# Reshaping a nanobody against a helix-hairpin-helix protein

The surface this nanobody covers lies mainly on the C-terminal helices and neighbouring loops of a helix-hairpin-helix domain-containing protein from Ferrimonas lipolytica. It mixes hydrophobic side chains with polar and charged ones.

Target sequence: MSADKGTTTAAVKAPVSATSKAQSSKNRVNINSASATQLANGLTGIGAKKAQAIVEFRSTHGKFKNINELSKVKGIGAELIAKNIERIAL

Starting nanobody: QVQLQESGGGLVQAGGSLRLSCAASGSIRSINYVGWYRQAPGKQRELVAHSLGDIGTKYADSVKGRFTISRDNAKNTVYLQMNSLKPEDTAVYYCNAVIYLLDGIPGRYWGQGTQVTVSS

Computed backbone of the complex, before any changes:
Amino acid sequence: MSADKGTTTAAVKAPVSATSKAQSSKNRVNINSASATQLANGLTGIGAKKAQAIVEFRSTHGKFKNINELSKVKGIGAELIAKNIERIAL
Amino acid sequence: QVQLQESGGGLVQAGGSLRLSCAASGSIRSINYVGWYRQAPGKQRELVAHSLGDIGTKYADSVKGRFTISRDNAKNTVYLQMNSLKPEDTAVYYCNAVIYLLDGIPGRYWGQGTQVTVSS
Repeated sequence: MSADKGTTTAAVKAPVSATSKAQSSKNRVNINSASATQLANGLTGIGAKKAQAIVEFRSTHGKFKNINELSKVKGIGAELIAKNIERIAL
Repeated sequence: QVQLQESGGGLVQAGGSLRLSCAASGSIRSINYVGWYRQAPGKQRELVAHSLGDIGTKYADSVKGRFTISRDNAKNTVYLQMNSLKPEDTAVYYCNAVIYLLDGIPGRYWGQGTQVTVSS
């Protein structure tokens, strides 16, 4: 079991003027190179079947050029993409 | 580095309109998720609208039909057009975006917030 170390650093706050800071997971998955196992392990709500569909899609249609192309994969819609979007690298 | 800066907030009478802008600066490959959130005093921040471009746009029920999210990708700017404003819309409004840098690495960014006050 990989622990999310529960760095319960307070909810993201914008403490200073005009400064924006990225709050992203350091554990990203590249959807153009990751194996089905890596996709299933790295993305919430994407199990083995959906992960295999991602791999098959890029194999037959070419690499994903933008994240929204994931919605063309059966079973993957806008809600699932939004849930994972900061973990998905291209 | 990416920065988000909101503008366009202010004081407006009920029934009026405001257009909020959120300008993203930095070396940006793409902006793939945009959201507007708001937080009234003593309440939790809530989603107002978000967009994943052509694949989905969602509005909170309380603003549907009155607010419109849009974007100008050439300017890396996101907008929230707010019409028929009500005192209940009074809040600090925050821009949120997931932005891909040139290396394909995503990051989630928040703006500082802009106050919207709707007087009756």

Residues are numbered sequentially along each chain, not by an antibody scheme. Every structure and outcome here is computed, and none has been measured in an assay. Each mutant is made from the best design so far and compared with it.

## Y100E

The binder's Tyr100, in CDR3, packs against the target's Ile67, Ile88 and Leu90 and hydrogen-bonds to the backbone of Ile85 and Ile88. Compared with the starting design, Y100E produces far looser predicted binding. The mutant has no reliable pose, probably because a charged glutamate is a poor substitute for an aromatic ring in this hydrophobic patch.

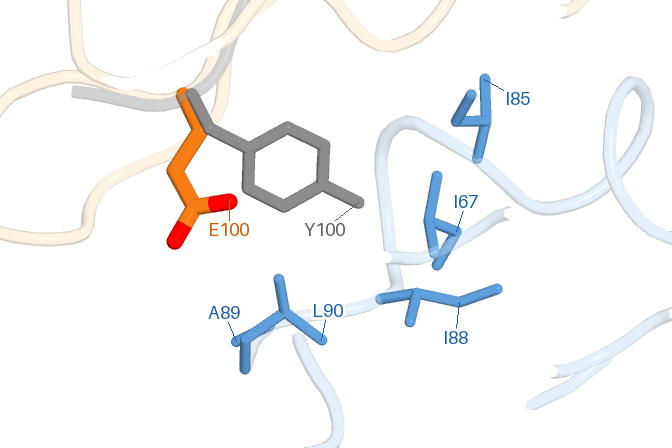
Y100E is laid onto the earlier pose near Ile67, Ile85, Ile88 and Leu90, with the old side chain gray, the new one orange and target residues blue. Here and below, any dashes link polar atoms that lie close in one sampled model; a bond that most other predictions lack is treated as absent in the text.

## R108F

Arg108 in CDR3 packs against the target's Glu86, forms a salt bridge with it, and shares a backbone hydrogen bond with the target's Gln23. All told, the R108F variant is predicted to bind much more weakly. Its placement is uncertain. Phenylalanine offers bulk without charge, so the missing salt bridge is a likely cause.

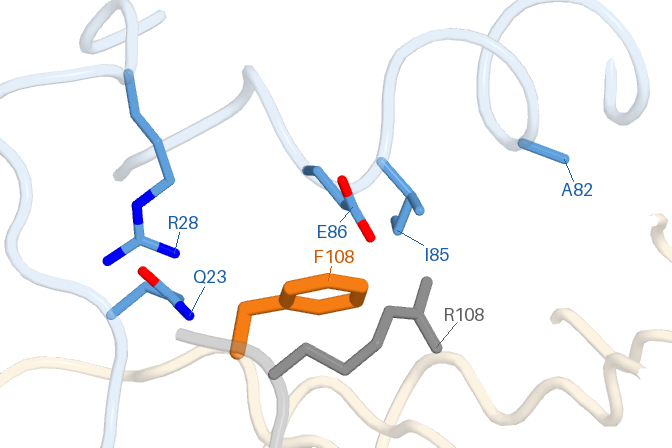
R108F is shown with the target's Gln23, Arg28 and Glu86.

## P106F

Pro106 in CDR3 nestles among the target's Arg28, Glu86, Ile88 and Ala89. The P106F variant loses predicted affinity. No dependable pose emerges, which suggests that proline's compact ring, or its restraint on the loop, suits this spot.

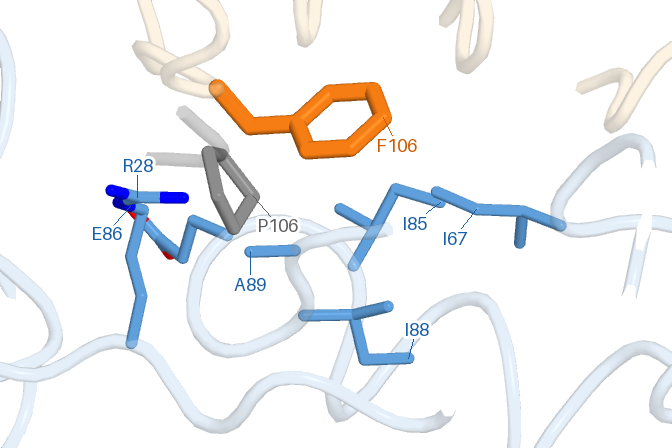
P106F is shown with the target's Arg28, Glu86, Ile88 and Ala89.

## R29H

Arg29 in CDR1 rests against the target's Leu90. R29H produces about equivalent predicted binding and is not kept. Histidine makes no consistent contact with the target, so the original packing seems to contribute little.

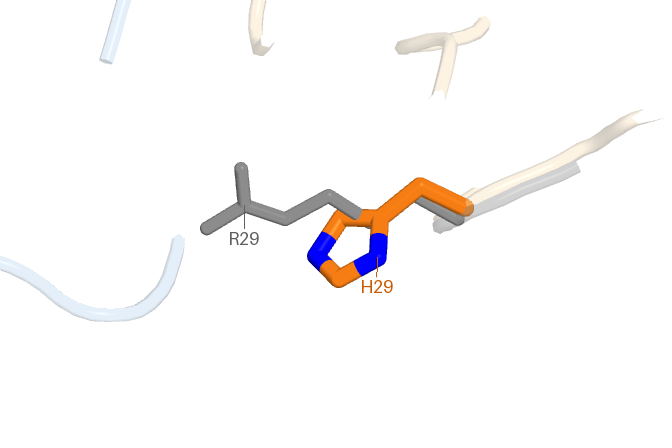
R29H is shown with the old binder laid onto the new pose and no target residue close enough to draw.

## G107E

Gly107 in CDR3 has no lasting contact with the target. Overall, the G107E variant is predicted to bind more strongly, and it becomes the best design so far. The glutamate forms a salt bridge with the target's Arg28. This charge pair apparently outweighs the loss of hydrogen bonds from the binder's Leu52 to the target's Asn68 and from Tyr100 to the target's Ile85 backbone.

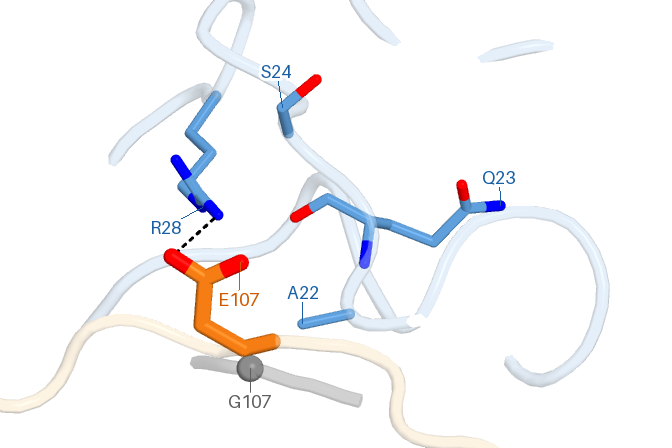
G107E is shown with the target's Gln23, Ser24 and Arg28.

## R29S + I55Q

The binder's Arg29 now only grazes the target's Lys65 and Leu90, while Ile55 in CDR2 packs against the target's Asn68, Ser71 and Ala78. The R29S + I55Q variant loses a great deal of predicted affinity and cannot be placed with confidence. Since position 29 tolerates histidine, the polar glutamine is the likelier cause, but the two mutations are not tested apart.

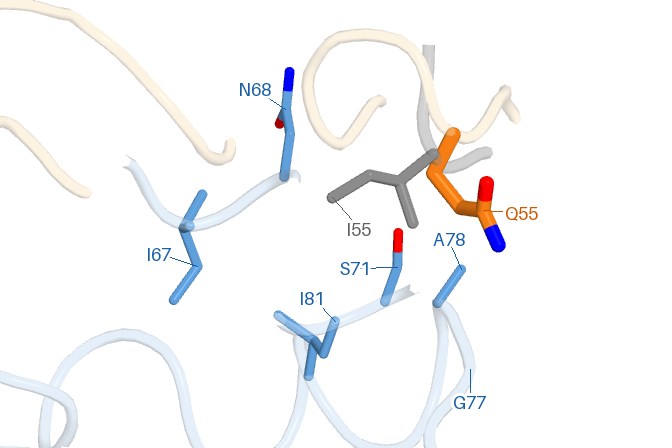
I55Q is laid onto the earlier pose beside the target's Asn68, Ser71 and Ala78.

## Y33L

Tyr33 in CDR1 lies against the target's Ala82 and Ile85. Compared with the best design so far, Y33L produces tighter predicted binding and is carried forward with G107E. Leucine keeps both contacts, the pose shifts, and the binder's Tyr100 gains packing against Ile85. A smaller, wholly nonpolar side chain may let the nanobody settle more snugly on this helix.

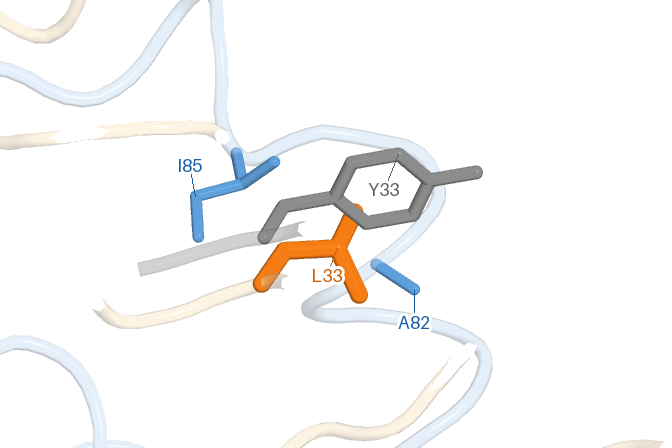
Y33L is shown with the target's Ala82 and Ile85.

## I55W

In the current pose, the binder's Ile55 touches the target's Asn68 and Ser71. All told, the I55W variant is expected to bind far more weakly. Tryptophan additionally reaches the target's Ile67, Ala78 and Ile81, but the nanobody moves. Its Leu33 loses the target's Ala82, and its Leu52 loses Ile81. The large ring seems to gain its own contacts at the expense of the surrounding fit.

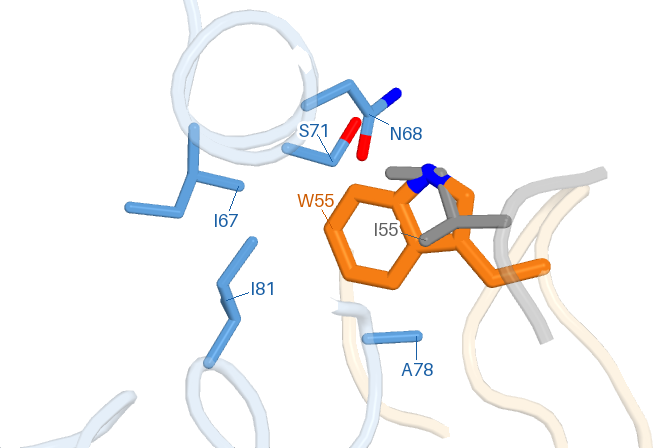
I55W is shown with the target's Ile67, Asn68, Ser71, Ala78 and Ile81.

## L102E

Leu102 in CDR3 does not consistently touch the target. The L102E variant roughly keeps its predicted affinity and is not adopted. The pose shifts, but glutamate also finds no steady partner, which may explain why a new charge matters so little here.

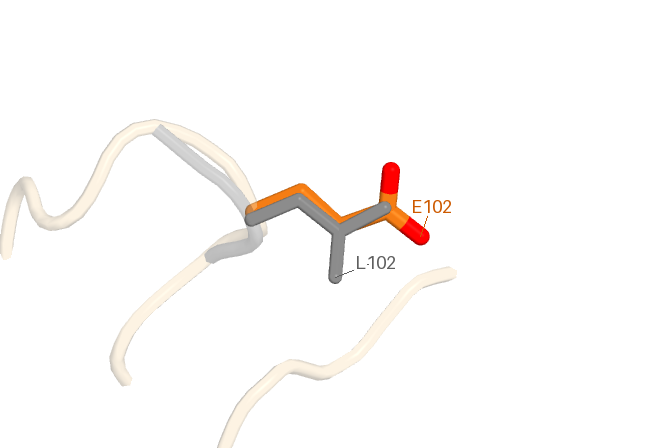
L102E is shown with no target residue near enough to draw.

## G56T + G104S

Gly56 in CDR2 just brushes the target's Ala78, and Gly104 in CDR3 shares a backbone hydrogen bond with the target's Leu90. Together, G56T + G104S produce much looser predicted binding.

Threonine packs against Ala78, while serine keeps the hydrogen bond and adds packing against Leu90. In the shifted pose, the binder's Asn32 gains the target's Ile85, but Leu33 loses the target's Ala82 and Tyr100 loses its packing against Ile67 and Ile85. Either new side chain could be crowding the interface or bending its loop.

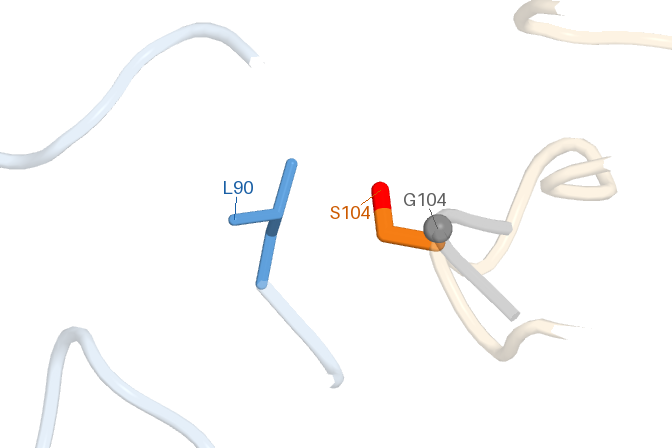
G104S is shown with the target's Leu90.

## L33I + R108D

The binder's Leu33 covers the target's Ala82 and Ile85, and Arg108 pairs with the target's Glu86. Taken as a whole, the L33I + R108D variant is predicted to bind far more weakly. It yields no trustworthy pose. Aspartate would put a negative charge beside Glu86, a plausible source of repulsion, though the effect of isoleucine cannot be separated out.

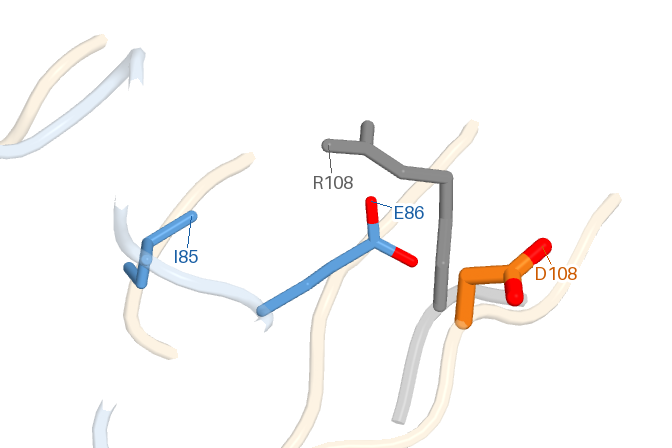
R108D is laid onto the earlier pose beside the target's Ile85 and Glu86.

## I55V + E107D

The binder's Ile55 contacts the target's Asn68 and Ser71, and Glu107 forms a salt bridge with the target's Arg28. The I55V + E107D variant gains predicted affinity and becomes the best design so far.

Valine keeps both contacts and adds the target's Ala78, while aspartate preserves the salt bridge. The binder's Asn32 gains hydrogen bonds to the target's Asn66 and Asn68, and its Val98 now packs against the target's Glu86. Each mutation removes one carbon while keeping the chemistry, perhaps allowing a closer fit, but neither can be credited alone.

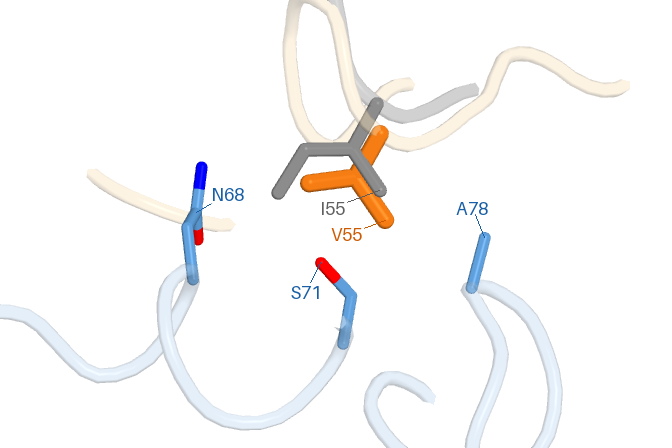
I55V is shown with the target's Asn68, Ser71 and Ala78, with the old binder laid onto the new pose.

## N32D + R108N

Asn32 in CDR1 hydrogen-bonds to the target's Asn66 and Asn68 and packs against Ile67, while the binder's Arg108 pairs with the target's Glu86. N32D + R108N produces far looser predicted binding, and the pose is unresolved. Aspartate lacks the amide's hydrogen-bond donor, and asparagine cannot form a salt bridge. Either loss could be responsible.

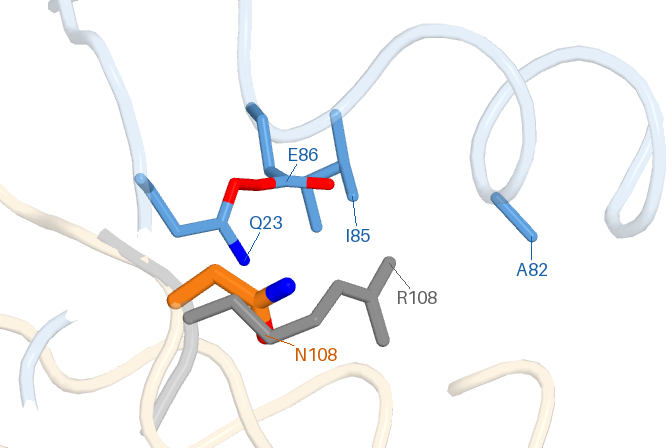
R108N is laid onto the earlier pose near the target's Ala82, Ile85 and Glu86.

## R108S

The binder's Arg108 meets the target's Glu86 through both packing and charge. All told, the R108S variant is expected to bind much more weakly. Serine hydrogen-bonds to Glu86, but the binder's Asn32 loses its bond to the target's Asn66, and its His50 and Lys58 lose contact with the target's Glu79. A short, neutral side chain apparently cannot replace arginine's reach and charge.

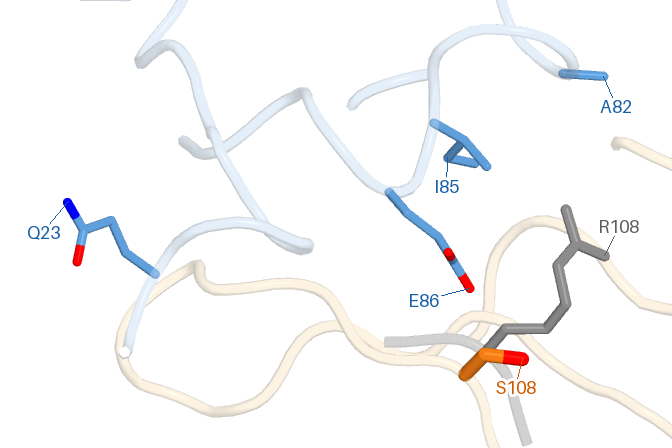
R108S is shown with the target's Ala82, Ile85 and Glu86.

## V98F + P106L

Val98 in CDR3 packs against the target's Ile85 and Glu86. The binder's Pro106 contacts the target's Arg28, Glu86, Ile88 and Ala89, with a backbone hydrogen bond to Arg28. The V98F + P106L variant loses much of its predicted affinity.

Phenylalanine keeps valine's partners, but leucine leaves proline's site for the target's Ile67 and Ile85. The shifted pose brings CDR2 new contacts with the target's Asn68 and Glu79, while CDR1 loses contacts with the target's Lys65, Asn66 and Ile67. Losing proline may reshape CDR3, consistent with P106F, although the bulk at position 98 could also contribute.

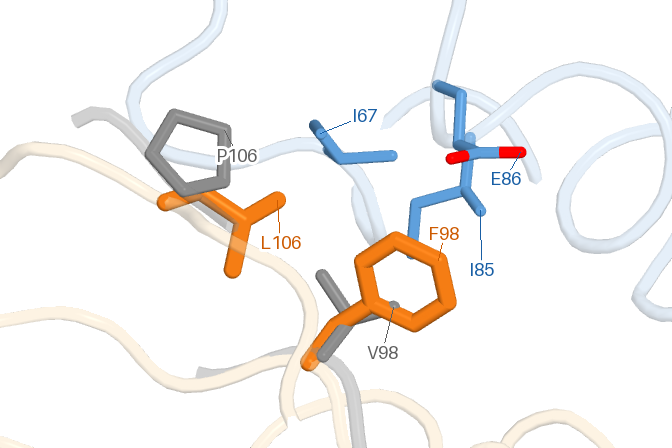
V98F + P106L is shown with the target's Ile67, Ile85 and Glu86, with the old binder laid onto the new pose.

## Y100W

The binder's Tyr100 now packs against the target's Ile67, Ile85 and Leu90 and hydrogen-bonds to the backbone of Ile85 and Ile88. Y100W produces far looser predicted binding. Tryptophan holds no stable target contact, and the pose changes. CDR1 again loses contacts with the target's Lys65, Asn66 and Ile67, and the binder's Asp107 comes close to the target's like-charged Glu86. Aromatic character alone seems insufficient, and tyrosine's size and hydroxyl probably both matter.

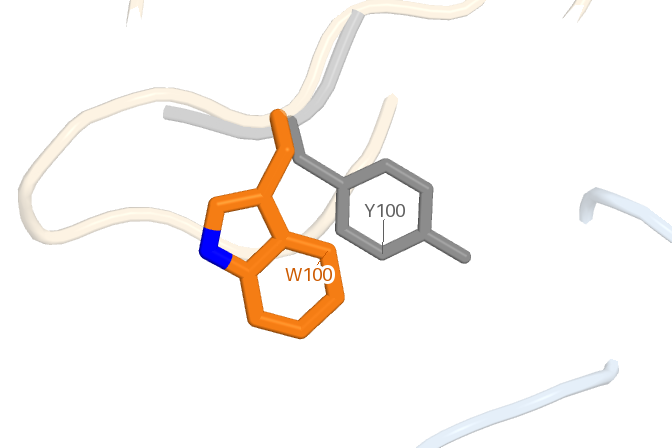
Y100W is shown with the old binder laid onto the new pose and no target residue close enough to draw.

## The final design

The best design overall carries Y33L + I55V + G107D relative to the start. It is predicted to bind far more strongly, and its interface is modelled with confidence.

Final nanobody: QVQLQESGGGLVQAGGSLRLSCAASGSIRSINLVGWYRQAPGKQRELVAHSLGDVGTKYADSVKGRFTISRDNAKNTVYLQMNSLKPEDTAVYYCNAVIYLLDGIPDRYWGQGTQVTVSS

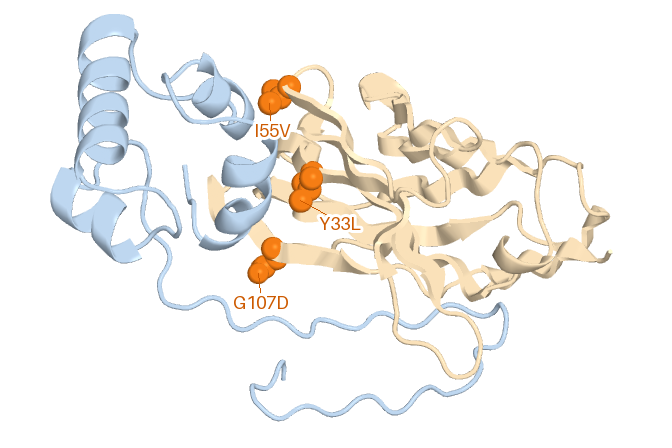
The whole final complex shows the target in pale blue and the binder in pale orange, with side chains that differ from the start as orange spheres.

## What this target wants from a binder

The predictions favor a CDR3 that matches both shape and charge. Tyrosine at binder position 100 fits the target's Ile67, Ile85 and Leu90, and proline at 106 sits against the target's Arg28 and C-terminal residues. An acidic side chain at 107 pairs with the target's Arg28, and arginine at 108 pairs with its Glu86.

Along the helices, they favor modest aliphatic side chains: leucine at binder position 33 over the target's Ala82 and Ile85, and valine at 55 near its Asn68, Ser71 and Ala78. Valine's benefit is seen only together with Asp107. The binder's Asn32, Gly56, Val98 and Gly104 look worth keeping, though each is changed only in a double mutant. Positions 29 and 102 appear more forgiving.

The predictions argue against replacing the binder's Tyr100, Pro106 or Arg108, and against adding bulk at 55. Extra contacts at one position do not help when they come with a shift that breaks the packing elsewhere.